# Designing an antibody Fv against a dodecin domain-containing protein

The target is a dodecin domain-containing protein from an Acidimicrobiia bacterium.

Target sequence: MNAVTKTVRLSGGSERSIEDAISTVLARAATSIEDIASFEIVRVGGEVSPSGVPSSYDVTLDITFNVRENP

Starting Fv, numbered sequentially along each chain: VH: EVQLVESGGGLIQPGGSLRLSCSASEFTVSDHLMTWVRQAPGKGLEWVSIIDDEGDINYADSVKGRFSISRDDSRNTLYLQMNSLRAEDTAVYYCARLYDPYNISAGSEPRDIWGQGTMVTVSS VL: QSALTQPPSASGSPGQSVTISCTGTRSDGKGYNFISWYQQHPGKAPKLIISENDKRPSGVPARFSGSKSGNRASLTVSGLQTEDEADYYCSSYLLLENRLVFGTGTKVTVL

The predicted pose of the binder on its target:
């Protein structure tokens, strides 16, 4: 069996936390991608409310997964 | 307002070429999942081509090698170059910004933007 | 080649419910993960009415609902109104192939 990895860059957000944003992106990716092995945070950001507190969080991830070459 | 406007359709003979344009207002084309979809008279929707926010491109098998999707960031415009046109390419061509369920900003909700379409007629 | 199959037509009287199926598998034998539904009136561009199997965009009436189980997705129009007479298409974006698939389409008639 040949193990080849691929990487996709996906973004997502959360109004709750950075960790929730990461989990959301990974969960949505997992619906289409088998064998997700790792992720790397490319960017973390967010919006700030008029009162000066974070109102949302956005992440961009590089998600690496194993791909089985078809026979 | 946020909108897409297609242009460049018309009547052409088989074997001819046309370039369709899709101008975007109030959003940046290169940040989004953009597609061309066509509909032959009285028929269903048929996907033609797509370019994602990373610039990765794909085509329907029926148009591969004949059609080319591109975008011009300075003009904020999506293009479809159609070469070697055939009668079966006759259709209304829509451009669209698709909601991407894999790339969702915080607090966003599903939203597509579609143009009203431009008619391409390939007839001898 | 991936395909999504719909019944060619469906009908109901005002106030009734109509359910449209959308079935199929990808070329690798797996199901579609996220199904969208579009409504199209004659001469108009398609309008997104359901995304992610069951999410209704802002401005779409609550009488439209979607569901998905296995390889079968469904659109239900409850409390059918005359303006619901249109063509309906299911669709899915395939992330890894970077391609879009449309269903064969269903004409809904309000009797």
């Amino acid at each position: 069996m040949n193990a080849v990895t691929k990487t996709v860059r996906l973004s997502g957000g959360s109004e709750r936390s950075i960790e929730d944003a990461i989990s959301t992106v990974l969960a949505r990716a997992a619906t289409s991608i088998e064998d997700i092995a790792s992720f790397e945070i490319v960017r973390v950001g967010g919006e700030v409310s008029p009162s000066g507190v974070p109102s949302s969080y956005d992440v961009t991830l590089d998600i690496t997964f194993n791909v089985r070459e078809n026979p | 307002e946020v909108q897409l406007v297609e242009s460049g359709g018309g009547l052409i003979q088989p074997g001819g070429s046309l370039r369709l344009s899709c101008s975007a207002s109030e959003f940046t084309v290169s940040d989004h999942l953009m597609t061309w979809v066509r509909q032959a008279p009285g028929k269903g929707l048929e996907w033609v081509s797509i370019i994602d926010d990373e610039g990765d491109i794909n085509y329907a098998d029926s148009v591969k090698g004949r059609f080319s999707i591109s975008r011009d960031d300075s003009r904020n415009t999506l293009y479809l170059q159609m070469n070697s046109l055939r009668a079966e390419d006759t259709a209304v061509y829509y451009c669209a910004r698709l909601y991407d369920p894999y790339n969702i900003s915080a607090g966003s909700e599903p939203r597509d933007i579609w143009g009203q379409g431009t008619m391409v007629t390939v007839s001898s | 080649q991936s395909a999504l199959t719909q019944p060619p037509s469906a009908s109901g009287s005002p106030g009734q419910s109509v359910t449209i199926s959308c079935t199929g598998t990808r070329s690798d034998g797996k199901g579609y993960n996220f199904i969208s539904w579009y409504q199209q009136h004659p001469g108009k561009a398609p309008k997104l009415i359901i995304s992610e199997n069951d999410k209704r965009p802002s401005g779409v009436p609550a009488r439209f609902s979607g569901s998905k189980s296995g390889n079968r997705a469904s659109l239900t129009v409850s409390g059918l109104q005359t303006e619901d007479e249109a063509d309906y298409y299911c669709s899915s974006y395939l992330l890894l192939e970077n391609r879009l698939v449309f269903g064969t389409g269903t004409k809904v008639t309000v009797l």

All structures and binding effects described here are computed, and none is measured.

## Heavy CDR3 and the neighbouring light-chain loops

The first design mutates heavy asparagine 103 to tyrosine. The asparagine rests against target Leu10 and hydrogen-bonds to the backbone of target Ser11. Carrying this mutation, the binder is predicted to be greatly impaired relative to the starting Fv, which remains the incumbent, or best design so far. The variant cannot be placed reliably on the target. A long aromatic side chain probably cannot fit where a short amide reaches the target's backbone.

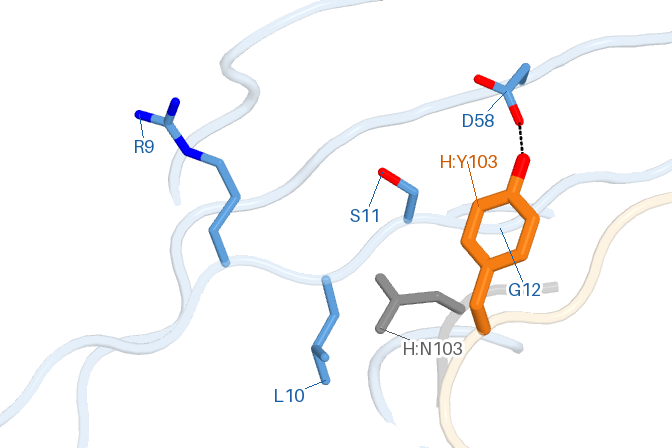
Heavy asparagine 103 to tyrosine is shown beside target Leu10 and Ser11, with the old side chain gray, the new one orange and target residues blue. These views use one predicted model apiece and draw its polar contacts as dashes; a bond that most other predictions lack is treated as absent in the text.

The next design combines heavy isoleucine 104 to proline with light lysine 30 to arginine. The isoleucine touches target Arg28 and pairs its backbone with those of target Ser11 and Gly13, while the lysine only grazes target Glu34. In this variant the modelled interaction is severely weakened, and neither mutation is kept. No dependable binding geometry emerges. Proline lacks the amide hydrogen used in backbone pairing, making it a plausible cause, although the mutations are not tested separately.

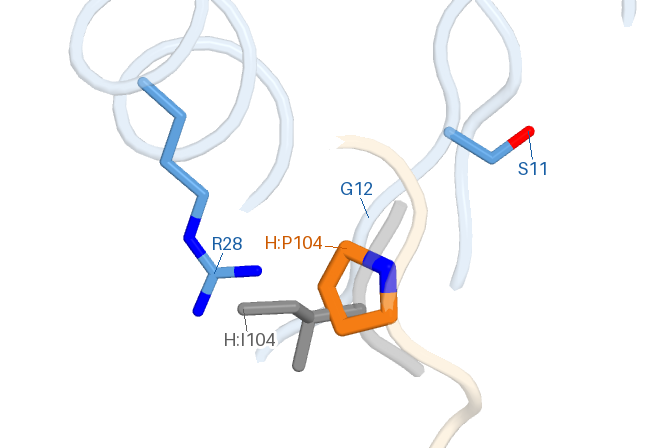
Heavy isoleucine 104 to proline is shown with target Ser11, Gly12 and Arg28.

Light glutamate 52 to tryptophan replaces a CDR2 residue that forms a salt bridge with target Arg28. Once it is introduced, the Fv is expected to become a much weaker binder, so the incumbent stands. The complex is too uncertain to assign new contacts. Either the lost charge or the bulk of the indole ring could be responsible.

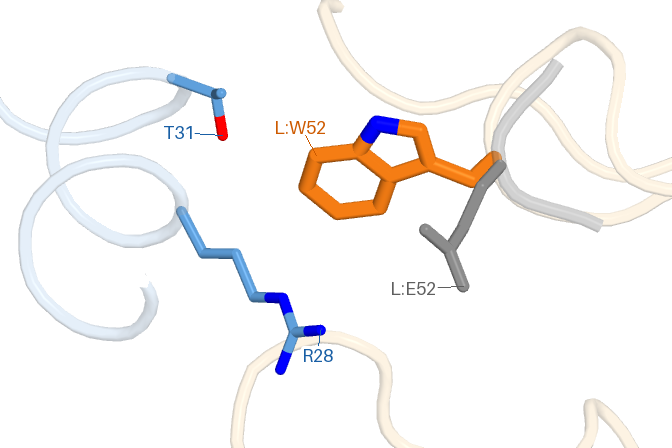
Light glutamate 52 to tryptophan is shown near target Arg28 and Thr31.

Heavy glycine 107 to lysine is paired with light phenylalanine 34 to glutamate. Both original residues are peripheral: the glycine brushes target Glu15, and the phenylalanine brushes target Arg28 and Thr31. Predicted binding persists about unchanged, and the pair is not adopted. The lysine forms a salt bridge with target Glu15, while the new glutamate finds no lasting partner. Heavy Tyr102 and Asn103 gain hydrogen bonds to target Ser11, but heavy Ile104 loses its bond to target Gly13, and light Glu52 loses its salt bridge. These gains and losses may cancel.

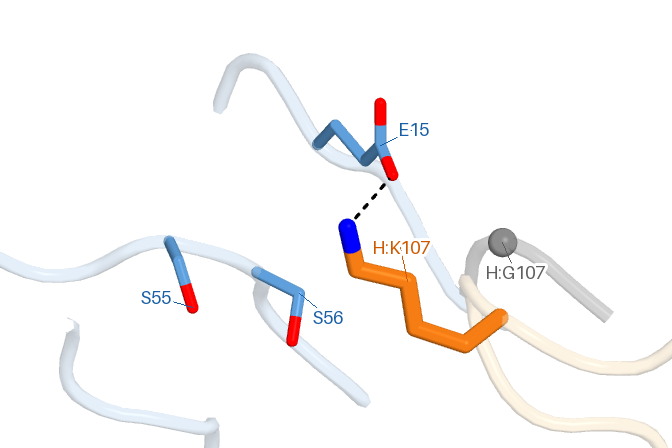
Heavy glycine 107 to lysine is shown with target Glu15, Ser55 and Ser56.

## Along the target strand

Heavy isoleucine 104 to phenylalanine alters the residue that pairs with target Ser11 and Gly13 and leans on target Arg28. The computed effect on target engagement is a large improvement, and this design becomes the incumbent. The phenylalanine keeps those contacts and also packs against Gly12 and Gly13 in the target's strand and Thr24 and Val25 in its helix. Heavy Tyr99 gains a hydrogen bond to target Arg28. Because glycines have no side chains, they probably leave a hollow beside the helix that a flat ring fills better than isoleucine does.

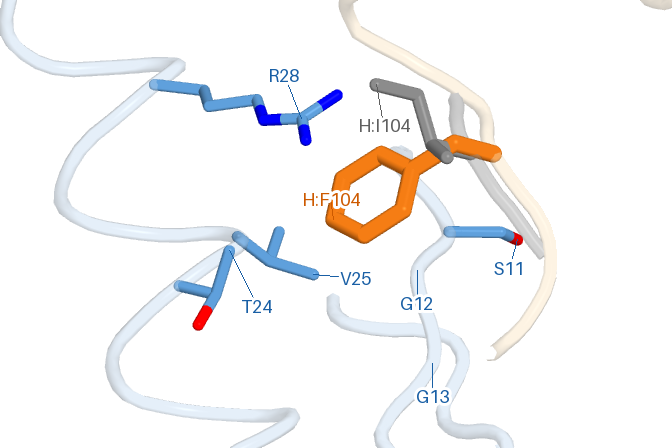
Heavy isoleucine 104 to phenylalanine is shown among target Gly12, Gly13, Thr24, Val25 and Arg28.

On this background, heavy asparagine 103 to histidine accompanies heavy alanine 106 to tyrosine. The asparagine contacts target Leu10 and Ser11; the alanine lies against target Gly13 and Ser14, with its backbone bonded to target Asp58. With both mutations, the binder is impaired in predicted binding, and the incumbent stays. The histidine still touches target Leu10 but bonds to the backbone of Arg9 instead of Ser11. The tyrosine reaches target Ser56 and hydrogen-bonds to Glu15. Heavy Phe104 shifts a backbone bond from target Gly13 to Gly12 and loses touch with Val25. The loop seems to be displaced, though neither mutation can be singled out.

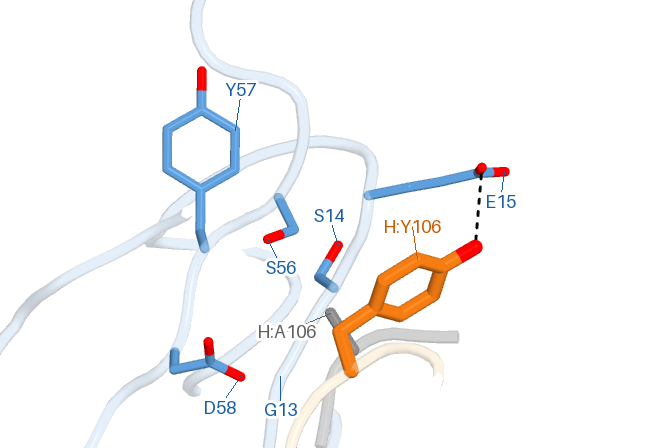
Heavy alanine 106 to tyrosine is shown with target Gly13, Ser14, Glu15, Ser56 and Asp58.

Heavy alanine 106 to proline changes only the small residue beside target Gly13, Ser14 and Asp58. The modelled interaction is weakened, and alanine is retained. Proline adds packing against target Ser56 and Asp58, but the backbone hydrogen bond to Asp58 disappears, as does the bond between heavy Phe104 and target Gly13. A rigid ring that cannot donate a hydrogen bond may suit this stretch of loop poorly.

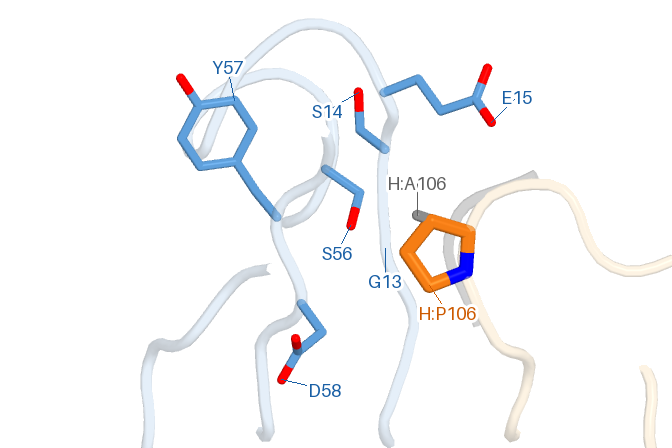
Heavy alanine 106 to proline is shown against target Gly13, Ser14, Ser56 and Asp58.

## The light CDR3 patch and the flank of heavy CDR3

Light leucine 96 to valine shortens a side chain that sits against target Ile33 and Phe65. The Fv becomes a weaker binder in the prediction, so leucine stays. Valine still meets target Ile33 but no longer reaches Phe65, suggesting that this hydrophobic patch needs a side chain long enough to span both.

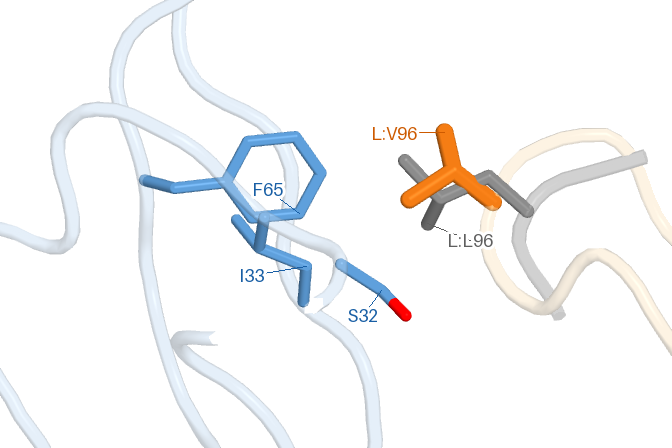
Light leucine 96 to valine is shown with target Ser32, Ile33 and Phe65.

Another design joins heavy alanine 106 to threonine with light leucine 96 to isoleucine. The alanine adjoins target Gly13, Ser14 and Asp58, and the leucine covers target Ile33 and Phe65. Computed binding deteriorates sharply, and both mutations are dropped. Isoleucine keeps the leucine's partners, and threonine adds hydrogen bonds to target Ser14, Tyr57 and Asp58. However, heavy Phe104 loses its bond and packing with target Gly13, and heavy Tyr99 loses its bond to target Arg28. The new contacts may come at the expense of the loop's fit, but each mutation's share is unknown.

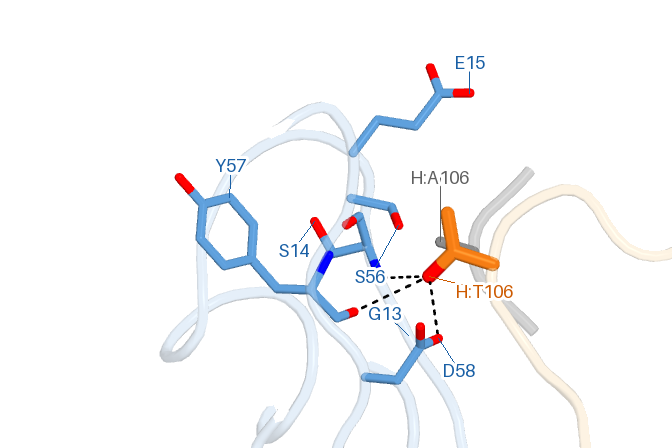
Heavy alanine 106 to threonine is shown with target Gly13, Ser14, Tyr57 and Asp58.

Heavy serine 105 to threonine adds a methyl group to a residue that only skims target Gly13 and Asp58. Predicted target engagement is comparable to that of the incumbent, which is kept. The threonine is just as peripheral, which may explain the tolerance. Heavy Phe104 loses its backbone bond to target Gly13 here too, so that loss alone is unlikely to explain the earlier setbacks.

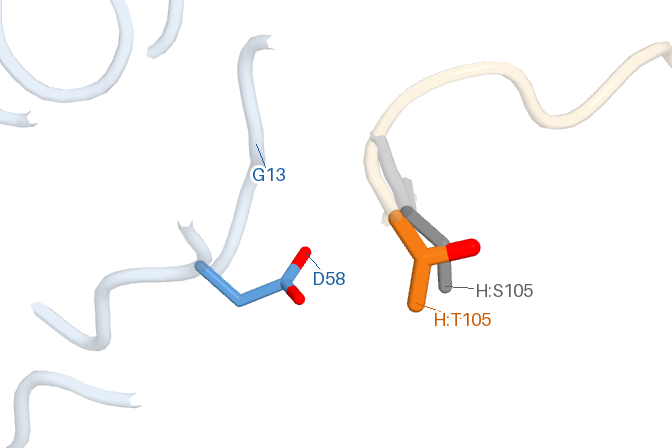
Heavy serine 105 to threonine is shown near target Gly13 and Asp58.

Heavy serine 105 to asparagine puts an amide at the same marginal site by target Gly13 and Asp58. Carrying it, the binder is expected to bind less well than the incumbent, and serine remains. The asparagine makes the same faint contacts, so these do not explain the decline.

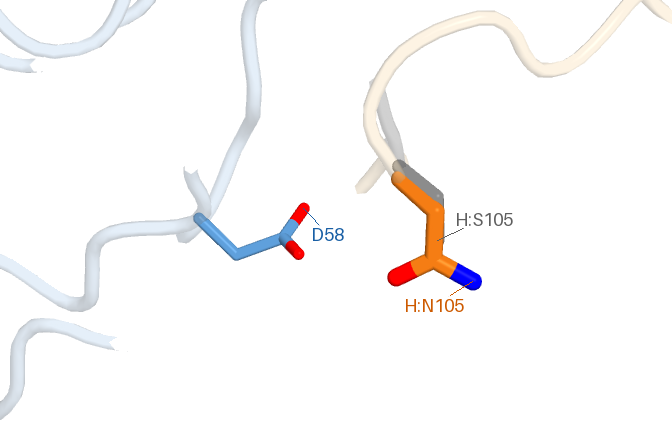
Heavy serine 105 to asparagine is shown beside target Asp58.

Heavy asparagine 103 to valine is then combined with heavy serine 105 to lysine. The asparagine engages target Leu10 and the Ser11 backbone, whereas the serine hardly meets the target. The modelled interaction is greatly weakened, and the pair is discarded. No trustworthy arrangement of the complex is found. Valine's side chain cannot hydrogen-bond, which is a plausible cause, although the lysine may contribute.

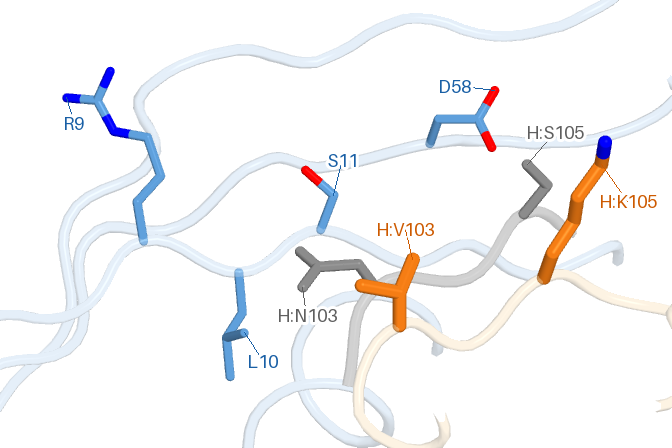
Heavy asparagine 103 to valine and heavy serine 105 to lysine are shown with target Leu10, Ser11 and Asp58.

## The target helix and the adjoining strand

Heavy proline 101 to tyrosine comes with light glycine 29 to valine. The proline's backbone hydrogen-bonds to target Arg28, and the glycine has no consistent target contact. With both introduced, the Fv is predicted to be a tighter binder and becomes the incumbent. The tyrosine keeps the backbone bond and packs against target Arg28 and Thr31, while the valine stays off the interface. Elsewhere, heavy Glu54 meets target Arg9, heavy Asn103 gains a further bond to target Ser11, and light Leu95 reaches target Ile33. Aromatic packing on the helix may help, though the mutations are not separated. Light Glu52 loses its salt bridge, suggesting that tryptophan there did more than remove a charge.

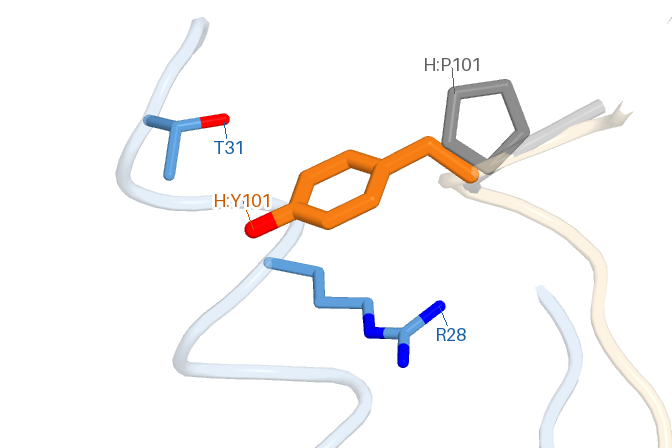
Heavy proline 101 to tyrosine is shown with target Arg28 and Thr31.

Heavy tyrosine 101 to glutamate exchanges the ring lying on target Arg28 and Thr31 for an acid. Predicted binding deteriorates greatly, so tyrosine is kept. Glutamate preserves only the backbone bond and forms no salt bridge with the arginine. Heavy Glu54 and Asn103 also lose their packing against target Arg9 and Leu10, respectively. This site appears to favor nonpolar surface over a complementary charge.

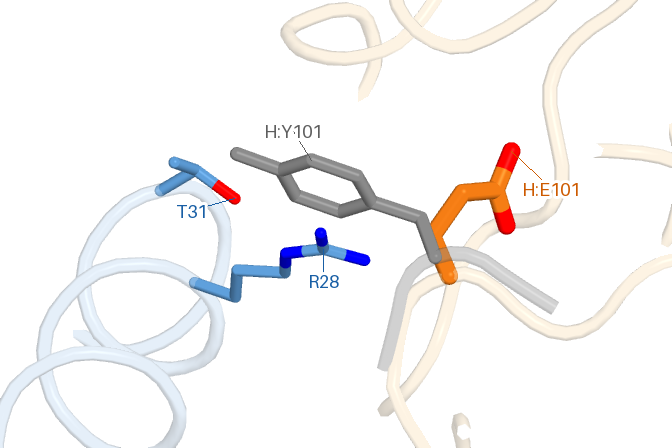
Heavy tyrosine 101 to glutamate is shown beside target Arg28 and Thr31.

Heavy asparagine 103 to glycine removes the side chain that touches target Leu10 and now bonds to both the backbone and side chain of target Ser11. Computed target engagement is far below that of the incumbent, which stands. The variant has no well-defined bound position. Since larger, branched and absent side chains all appear in poorer designs, the site probably depends on asparagine's particular size and hydrogen bonding.

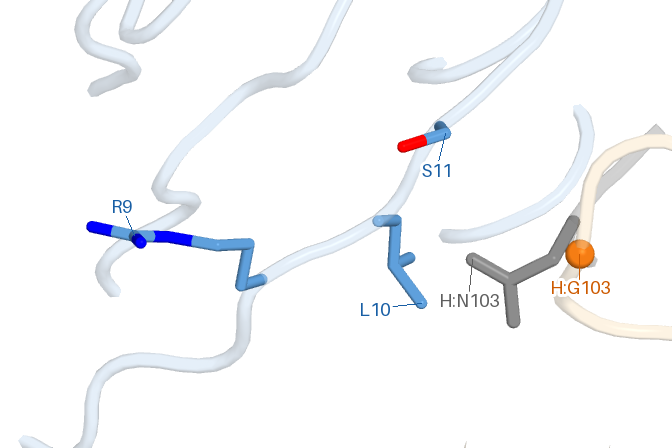
Heavy asparagine 103 to glycine is shown with target Arg9, Leu10 and Ser11.

Heavy tyrosine 99 to glutamate changes a CDR3 residue that, in the incumbent, only grazes target Arg28. Carrying this mutation, the binder is predicted to be severely impaired, and tyrosine stays. No reliable complex is obtained. So slight a contact does not explain so large a loss; the ring may instead support the loop's shape.

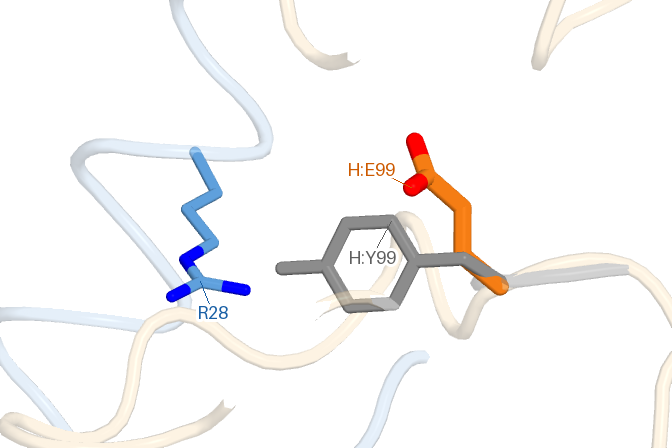
Heavy tyrosine 99 to glutamate is shown near target Arg28, with the variant laid onto the incumbent's pose.

Light phenylalanine 34 to methionine alters a CDR1 residue that at this stage makes no persistent contact with the target. The modelled interaction is strengthened, and this design becomes the incumbent. Methionine settles against target Thr31, although heavy Glu54 leaves target Arg9 and heavy Asn103 gives up its bond to the side chain of target Ser11. A flexible nonpolar chain probably reaches the helix more easily than a rigid ring does.

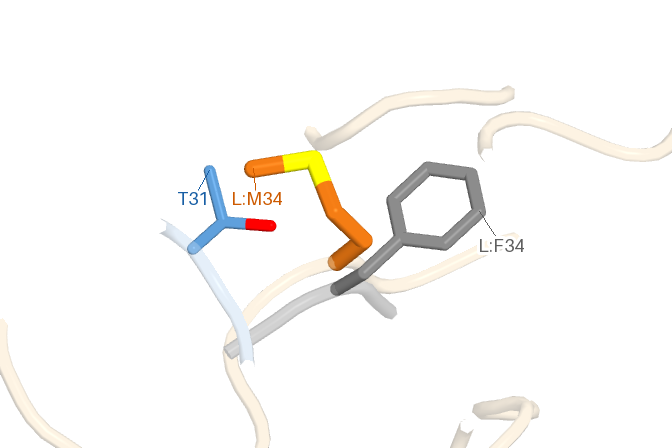
Light phenylalanine 34 to methionine is shown beside target Thr31.

Heavy tyrosine 99 to aspartate places a short acid where the ring lightly touches target Arg28. The Fv is expected to become a much weaker binder, and the mutation is not kept. Its placement on the target is uncertain, as it is with glutamate. Both results fit a structural role for the tyrosine, or a poor tolerance of negative charge at this position.

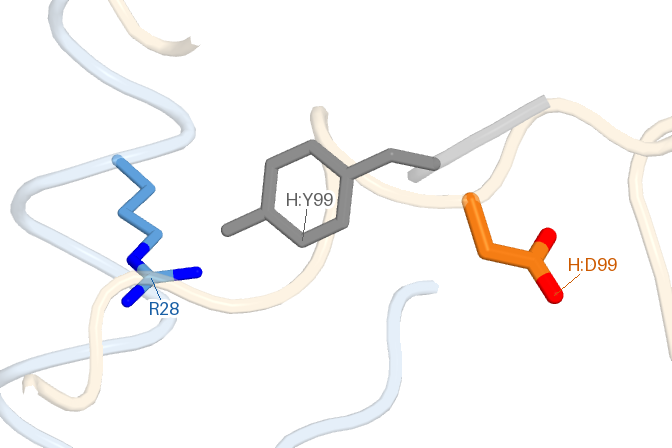
Heavy tyrosine 99 to aspartate is shown near target Arg28, with the variant superimposed on the incumbent's pose.

## The whole interface

The best design carries heavy proline 101 to tyrosine, heavy isoleucine 104 to phenylalanine, light glycine 29 to valine and light phenylalanine 34 to methionine. It is predicted to bind far better than the starting Fv, and its interface is modelled with confidence.

Final sequence: VH: EVQLVESGGGLIQPGGSLRLSCSASEFTVSDHLMTWVRQAPGKGLEWVSIIDDEGDINYADSVKGRFSISRDDSRNTLYLQMNSLRAEDTAVYYCARLYDYYNFSAGSEPRDIWGQGTMVTVSS VL: QSALTQPPSASGSPGQSVTISCTGTRSDVKGYNMISWYQQHPGKAPKLIISENDKRPSGVPARFSGSKSGNRASLTVSGLQTEDEADYYCSSYLLLENRLVFGTGTKVTVL

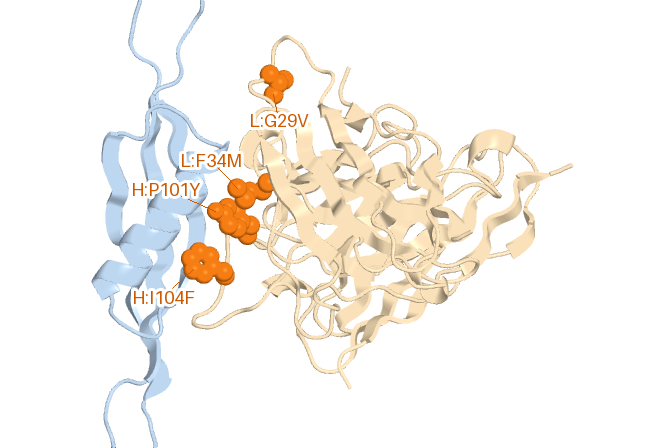
The final complex is shown with the target pale blue, the binder pale orange and the side chains that differ from the start as orange spheres.

The predictions favor a binder whose heavy CDR3 pairs with the target strand at Ser11 and Gly13 while covering the neighbouring helix. Heavy position 104 does best with an aromatic ring between strand and helix, and heavy 103 with asparagine's short amide. Tyrosines at heavy 101 and 102 cover the helix around target Arg28, and small residues suit heavy 105 and 106. On the light chain, the predictions favor flexible, nonpolar Met34 against target Thr31, where light Asn33 also hydrogen-bonds. Light Leu95 and Leu96 together cover target Leu10, Ile33 and Phe65.

The same predictions argue against acids at heavy 99 and 101, despite the nearby target arginine, and against replacing heavy Asn103. They also disfavor proline where the loop's backbone donates hydrogen bonds, tryptophan at light 52 and a shorter side chain at light 96. Added contacts appear most useful when they are nonpolar, lie on the target helix and leave the strand pairing in place.